Designing a minibinder against enoyl-CoA hydratase

The chemical problem at this site on enoyl-CoA hydratase is that greasy and charged side chains share one mostly helical surface. A binder has to cover the former without burying the latter unpaired. Every structure and every effect on binding described here is computed, not measured.

Target sequence: MTPDLVLVRKDGPVTTISLNRPEVRNAVDRPTAEALADAFRAFDADADASVAVLHGEGGTFCAGADLKAIGSETGNRVAPDGDAPMGISRMRLSKPVIAAIEGHAVAGGLELALWADLRVADQDAILGVFCRRWGVPLIDGGTVRLPRLIGEGRAMDLVLTGRPVDADEALSMGLINRKVEAGSAIAAAQELAREIAAFPQVCMRQDRLSLLEQAGLTEDHALMNEFRRGTISLANGTLEGAARFAAGAGRHGEFG

Starting binder, 64 residues: MSRRERREEEEFERMVNHGGPLTDEEVERLRADMRRNGMPRNLAEAVEFLRRNGLIPEDARVAR

Modelled complex:
Amino acid sequence: MTPDLVLVRKDGPVTTISLNRPEVRNAVDRPTAEALADAFRAFDADADASVAVLHGEGGTFCAGADLKAIGSETGNRVAPDGDAPMGISRMRLSKPVIAAIEGHAVAGGLELALWADLRVADQDAILGVFCRRWGVPLIDGGTVRLPRLIGEGRAMDLVLTGRPVDADEALSMGLINRKVEAGSAIAAAQELAREIAAFPQVCMRQDRLSLLEQAGLTEDHALMNEFRRGTISLANGTLEGAARFAAGAGRHGEFG
Amino acid sequence: MSRRERREEEEFERMVNHGGPLTDEEVERLRADMRRNGMPRNLAEAVEFLRRNGLIPEDARVAR
């Protein structure tokens, strides 16, 4: 029996999606990228799922693209649109993703972490543009997303030097959102996912989309887009509020 | 859950996922609408403003 390349675990509103090639530090070849993309499309379409956790089995988040597969039938897809070489980095899901980072998140693996909305990392995690050493490009959004998180000055340093960044520095520069005890990243990410899943989902998802979408808009257009998405949230909140009131939840001061 | 309630939930899910960011053309249309019809003054008018401009599914309603 061949192990699945990507594992999916559903626990109520939280879906944990894990790379499962620990013997190669969760390097991603074409079949792995396809399986990962399929898993996240299924998560996005699953009405019972609210938040995903992206994880790597076996103590390494992801070492990047599988360089040994280059030039073979399992070499990553390289095209200007459609799925990115790592599978998911061009997708915009309707629901949030939290990266749970153990060990190394480097090169394309860093790009998967940057694609997630939040990053929860073990205190001994290492992040970096390690592909600098071998002339393999950032082609899964690294040059687009990294500066948005840490600013252009810090992003240029990481891009040009390929230096390792530890969890303390990553937290201080905004590259990760939480630093936790070693071995705890997946549980902490799942707990954070459950907290987010407990909020009114339409409003949270609309605010998330507005935040992501503003980067490509003038401020005037971004404010109109925010109005459009916020009006959807207000309309939904009135419907949910009425249903909760009829069921007695709001009368007792309870939420969720 | 009734069939009506299930249908309403599916429509809200479509509304949540409706379209990407507003295009320049869509913003222009909204501003032209406001010049013709005035600015929406409350939630119900804001929902109708967006609906008549194709930005909310036709079945979407302000809940009572």

The binder has three helices. Helix 1 reaches the target's Ser94, Gln206 and Ile232, the following loop runs past Asn225 and Arg228, helix 2 lies against His221 and Met224, and helix 3 meets Phe227 and Thr231. Each candidate is made from the working design, meaning the best so far, and compared with it. Mutations always refer to the binder.

1. Consider Asn17Arg + Asp59Ser. Predicted affinity is about the same, so the starting binder remains the working design. At the end of helix 1, Asn17 hydrogen-bonds to the target's Ser94, whereas arginine rests against Ser94 and bonds to the backbone of Asp44. It also brings positive charge near the target's Lys95, which may cancel any benefit. Position 59 has no steady contact either way.

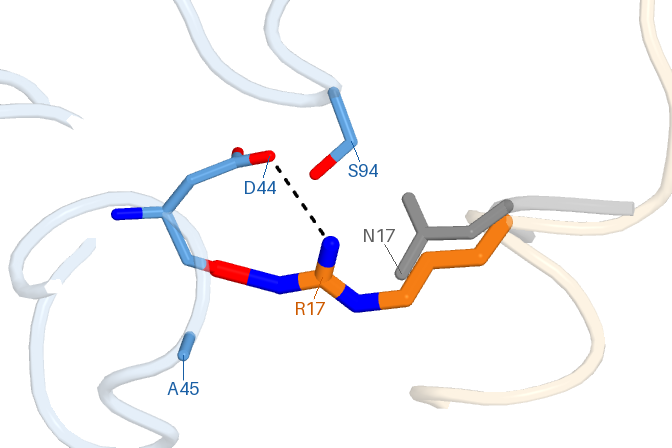
Asn17Arg beside the target's Asp44, Ala45 and Ser94, with the old side chain gray, the new one orange and target residues blue. Each close-up shows one of several predicted models, with close polar atoms joined by dashes; the text goes by what most predictions agree on, which may be fewer bonds.

2. When Phe49Gln + Arg64Tyr is introduced, predicted binding is much weaker, and the binder cannot be placed reliably. Phe49 in helix 3 lies against the target's Phe227, while the terminal Arg64 has no steady partner. A polar amide is plausibly a poor cover for an aromatic ring, though the two mutations are not separated.

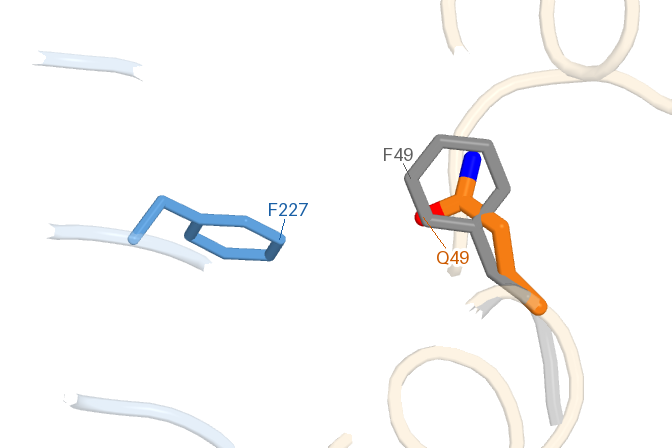
Phe49Gln with the target's Phe227.

3. Where Pro21Arg + Asp24Asn is made, modelled affinity falls sharply and the binding mode becomes uncertain. In the working design, Pro21 touches the target's Glu213 and Leu217, and Asp24 hydrogen-bonds to His221. Losing proline could loosen the loop, while asparagine removes a charge at the start of helix 2. Either might contribute.

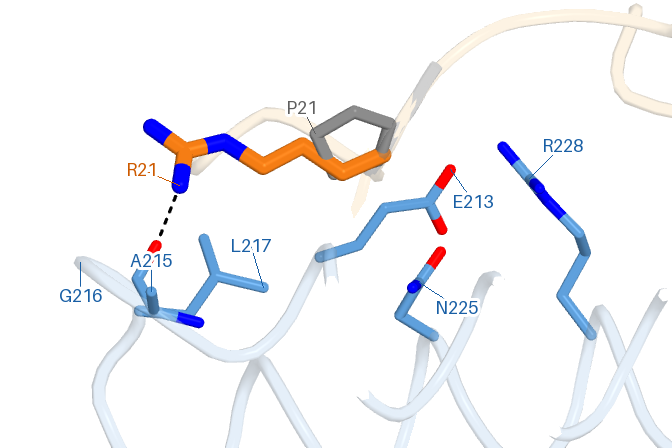
Pro21Arg near the target's Glu213, Leu217, Asn225 and Arg228.

4. Consider Leu22Phe + Leu43Phe. Expected affinity is far lower, with no dependable placement. Leu22 nestles among the target's Met224, Asn225 and Arg228, its backbone bonded to Asn225, and Leu43 in helix 3 meets Leu234. Both replacements are hydrophobic, so I suspect a rigid ring is the wrong size or shape in at least one spot.

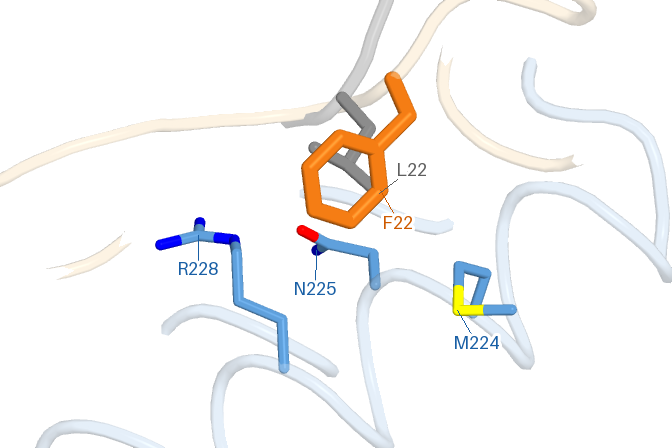
Leu22Phe with the target's Met224, Asn225 and Arg228.

5. When Gly20Gln + Arg61Gly is introduced, predicted binding weakens and the model cannot settle on an arrangement. The backbone of Gly20 bonds to the target's Arg228, while Arg61 in the tail has no steady contact. Glycine permits backbone angles that other residues resist, and this loop may need them.

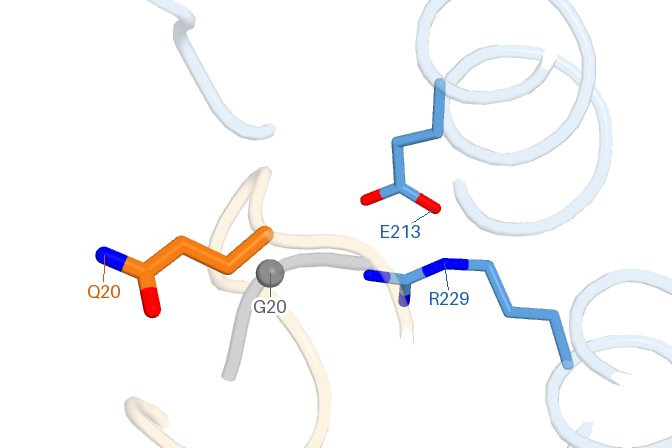
Gly20Gln near the target's Glu213 and Arg229.

6. Where Met39Pro + Asp59Ser is made, computed affinity climbs steeply, and this becomes the working design. Neither loop position holds the target before or after, but the binder shifts. Val16 leaves the target's Val202 for Ile232, Asn17 bonds to Gln206 and His18 bonds to Asp44, while Phe12 and Met15 lose contacts. Proline may stiffen the turn before helix 3. That is only an inference, since Ser59, also present in candidate 1, is never tried alone.

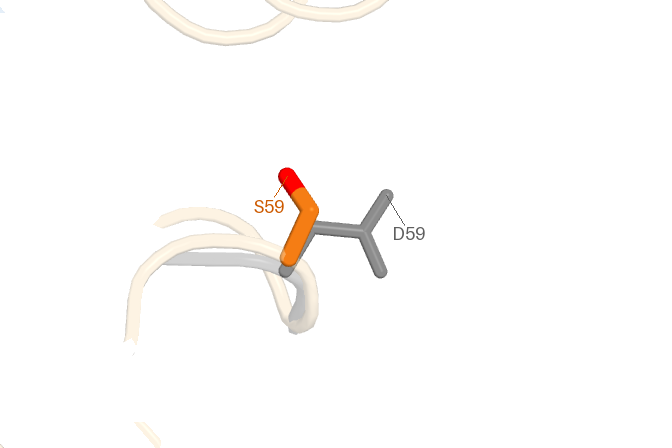
Asp59Ser, with no target residue close enough to be drawn.

7. Consider Glu9Arg + Phe49Leu + Ala63Pro. Predicted affinity rises, and all three are carried forward. Pro63 gives the tail a new nonpolar contact with the target's Leu239, while Arg9, replacing a glutamate with no steady partner, just brushes Ala47. Leu49 reaches the target's Phe227 less well than phenylalanine does, but the binder shifts again and its Ala46 meets that ring. The Asn17 bond to Gln206 is lost. No single mutation can take the credit.

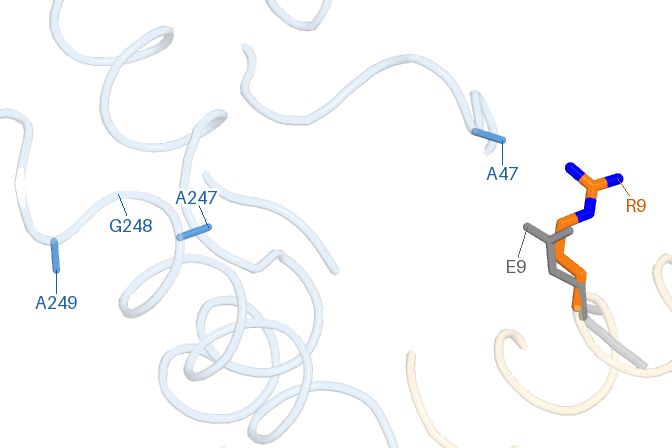
Glu9Arg near the target's Ala47, Ala247, Gly248 and Ala249.

8. When Val16Phe + Gly20Glu is introduced, modelled binding is greatly weakened. Val16 and Gly20 both make backbone hydrogen bonds to the target's Arg229, and neither replacement does. Phe16 still touches Ile232 and the Glu20 backbone bonds to Arg228, but the binder's Met15 and Leu55 lose their bonds to that arginine. Added bulk seems to disturb the backbone's close approach.

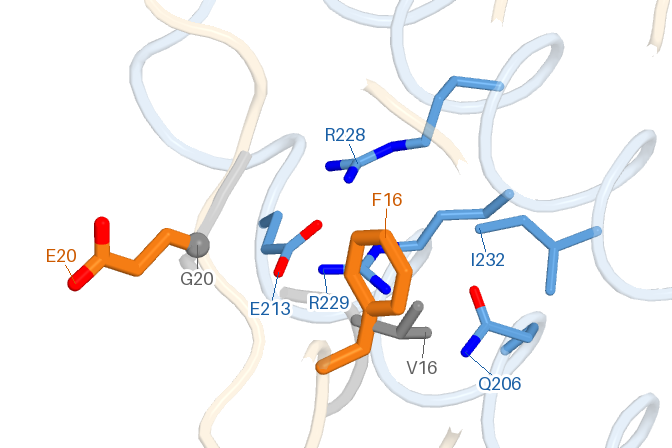
Val16Phe + Gly20Glu among the target's Gln206, Glu213, Arg228, Arg229 and Ile232.

9. Where Ala46Thr + Leu55Met is made, predicted affinity slips. Thr46 keeps alanine's contact with the target's Phe227 and adds Thr231, but the binder's Leu50 loses Phe227. Met55 preserves the backbone bond to Arg228. Threonine's branched side chain may crowd this face of helix 3, and it also favors helices less than alanine does.

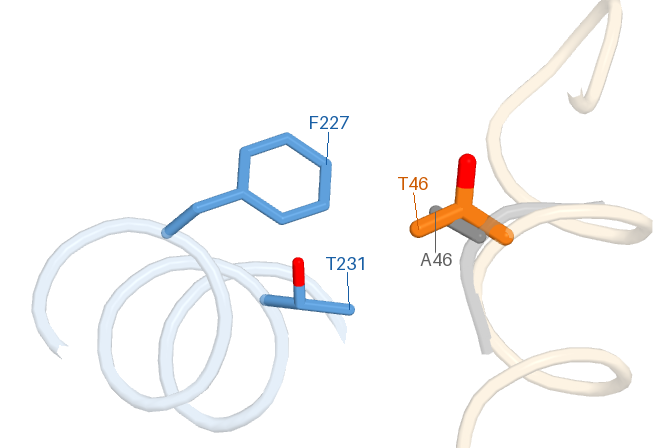
Ala46Thr with the target's Phe227 and Thr231.

10. Consider Pro21Lys + Leu50Met. Computed affinity is lower. Lys21 keeps proline's contact with the target's Glu213 and adds a backbone hydrogen bond there and contact with Leu217, though no salt bridge. Met50 retains Phe227 and Arg228 but gives up Thr231, which the binder's Ile56 picks up. The contacts do not explain the decline, although both new side chains are more flexible.

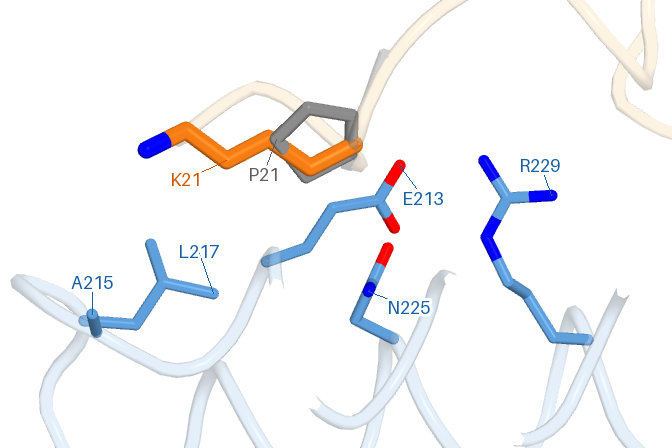
Pro21Lys near the target's Glu213, Leu217, Asn225 and Arg229.

11. When Asp24Ala + Ile56Ala is introduced, predicted binding improves, giving a new working design. Ala24 drops aspartate's hydrogen bond and only grazes the target's His221, which now bonds to the backbone of the binder's Leu22. Ala56 relinquishes the target's Ile232, and neighboring Pro57 takes over. Asn17 regains Gln206, though Met15 and Leu55 lose their bonds to Arg228. Trimming may let the loops seat better.

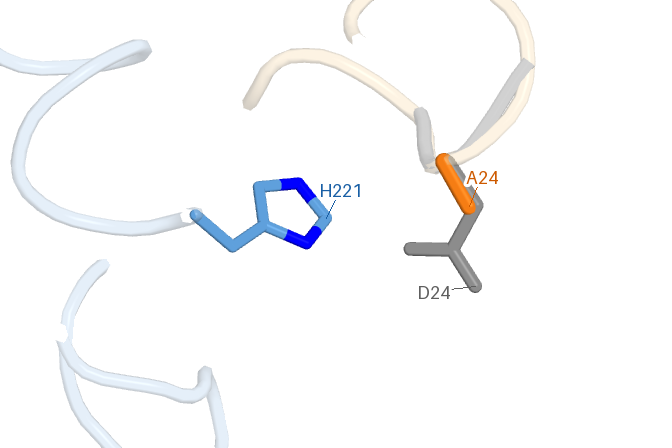
Asp24Ala with the target's His221.

12. Where Asn17Gly + Ala56Val + Arg61Glu is made, expected affinity drops heavily. Gly17 cannot make asparagine's side-chain bond to the target's Gln206 and only skims Ser94. Val56 reaches Ile232 while the binder's Pro57 loses it, so the two may compete. Position 61 trades a faint contact with Ala235 for one with Leu239. The lost amide is a plausible cause, but it is not isolated.

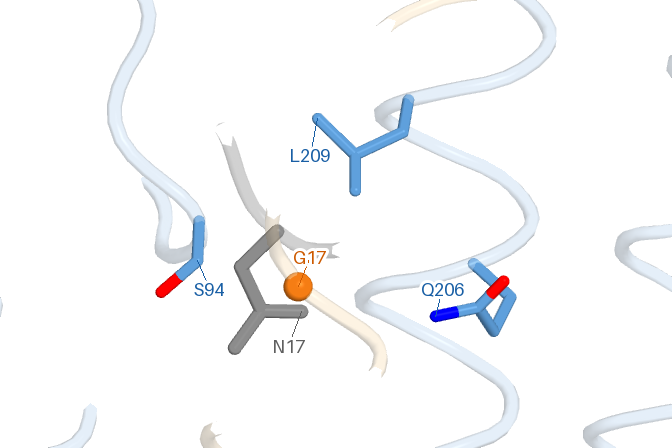
Asn17Gly with the target's Ser94, Gln206 and Leu209.

13. Consider Arg9Phe + Val27Thr + Met34Phe. Predicted affinity is much lower, and no trustworthy complex emerges. Arg9 and Met34 are marginal contacts, whereas Val27 in helix 2 sits against the target's His221 and Met224. Threonine has valine's shape but puts a hydroxyl in place of a methyl, which may be costly to bury. The two new rings could also contribute.

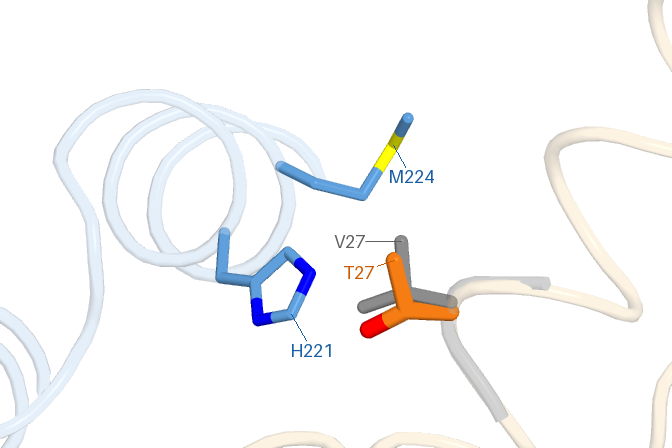
Val27Thr with the target's His221 and Met224.

14. When Val27Gly + Arg61Asp is introduced, computed binding is severely weakened. Gly27 loses the target's His221 and Met224, and Asp61 loses arginine's light touch on Ala235. Elsewhere, the binder's Phe12, His18 and Ala46 also lose contacts. Together with candidate 13, this suggests that position 27 needs nonpolar bulk, although glycine may also destabilize the helix.

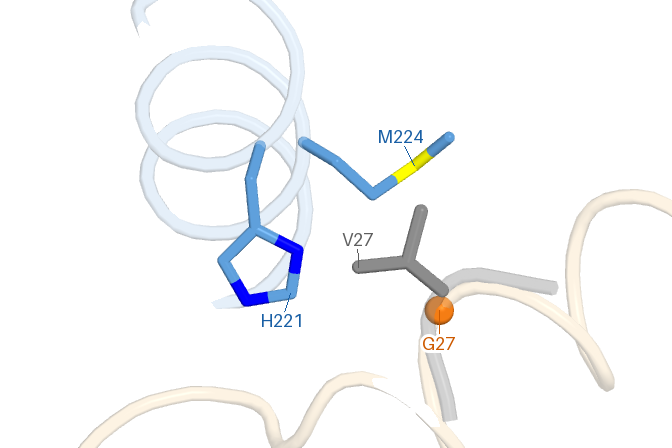
Val27Gly with the target's His221 and Met224.

15. Where Asn17His + Leu49Phe + Pro63Trp is made, modelled affinity declines. His17 leaves the target's Ser94 and Gln206 for Val202 and Arg205, and the binder's His18 loses its bond to Asp44. Phe49 restores fuller contact with Phe227, and Trp63 keeps Leu239. Those rings apparently do not compensate for the lost hydrogen bonds.

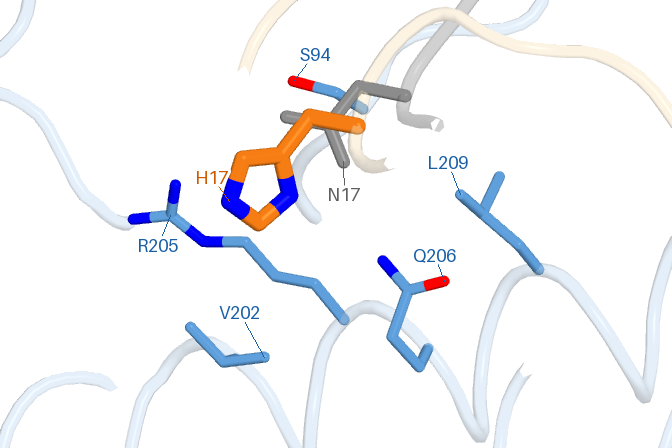
Asn17His among the target's Ser94, Val202, Arg205, Gln206 and Leu209.

16. Consider Thr23Arg + Ser59Asp + Ala60Tyr. Predicted affinity is far lower. Arg23, like threonine, hardly reaches the target's His221, and Asp59 loses serine's slight contact with Asn236. Tyr60 turns alanine's light touch on Ala235 and Asn236 into hydrogen bonds to their backbones, but the binder's Pro57 loses Ile232. The new bonds may come at the cost of displacing the tail.

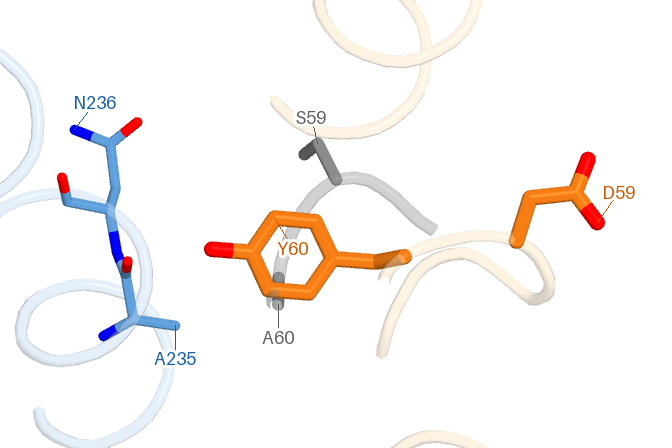
Ala60Tyr + Ser59Asp near the target's Ala235 and Asn236, with the old binder laid onto the new pose.

The best design overall is candidate 11, with a confidently modelled interface and far better predicted binding than the start. It carries Glu9Arg + Asp24Ala + Met39Pro + Phe49Leu + Ile56Ala + Asp59Ser + Ala63Pro.

Final sequence: MSRRERREREEFERMVNHGGPLTAEEVERLRADMRRNGPPRNLAEAVELLRRNGLAPESARVPR

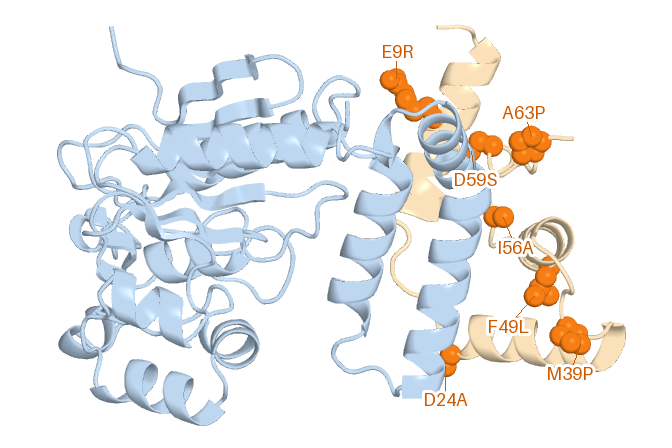
The final complex, with the target pale blue, the binder pale orange and side chains that differ from the start shown as orange spheres.

So what does this target want? With the caveat that the mutations come in groups, the predictions favor mostly compact nonpolar cover: binder Leu22, Val27 and Leu30 around the target's Met224, Ala46 on Phe227, Leu50 on Arg228 and Thr231, and Leu43 on Leu234. The target's Ile232 takes the binder's Phe12, Val16 and Pro57, and Leu239 takes Pro63.

For polar contacts, they favor binder Asn17 toward the target's Gln206 (arginine appears tolerated in the starting design) and His18 toward Asp44. The Gly20–Pro21–Leu22 loop is best kept intact, its backbone bonding to the target's His221, Asn225, Arg228 and Arg229. Alanine at binder positions 24 and 56, Pro39 and Ser59 all accompany predicted gains.

The predictions disfavor candidates with extra bulk at binder positions 16, 20, 22 or 46, long basic side chains at 21, a polar or missing side chain at 27, or replacements for Arg61. They also caution against adding a contact that costs a neighboring residue its own.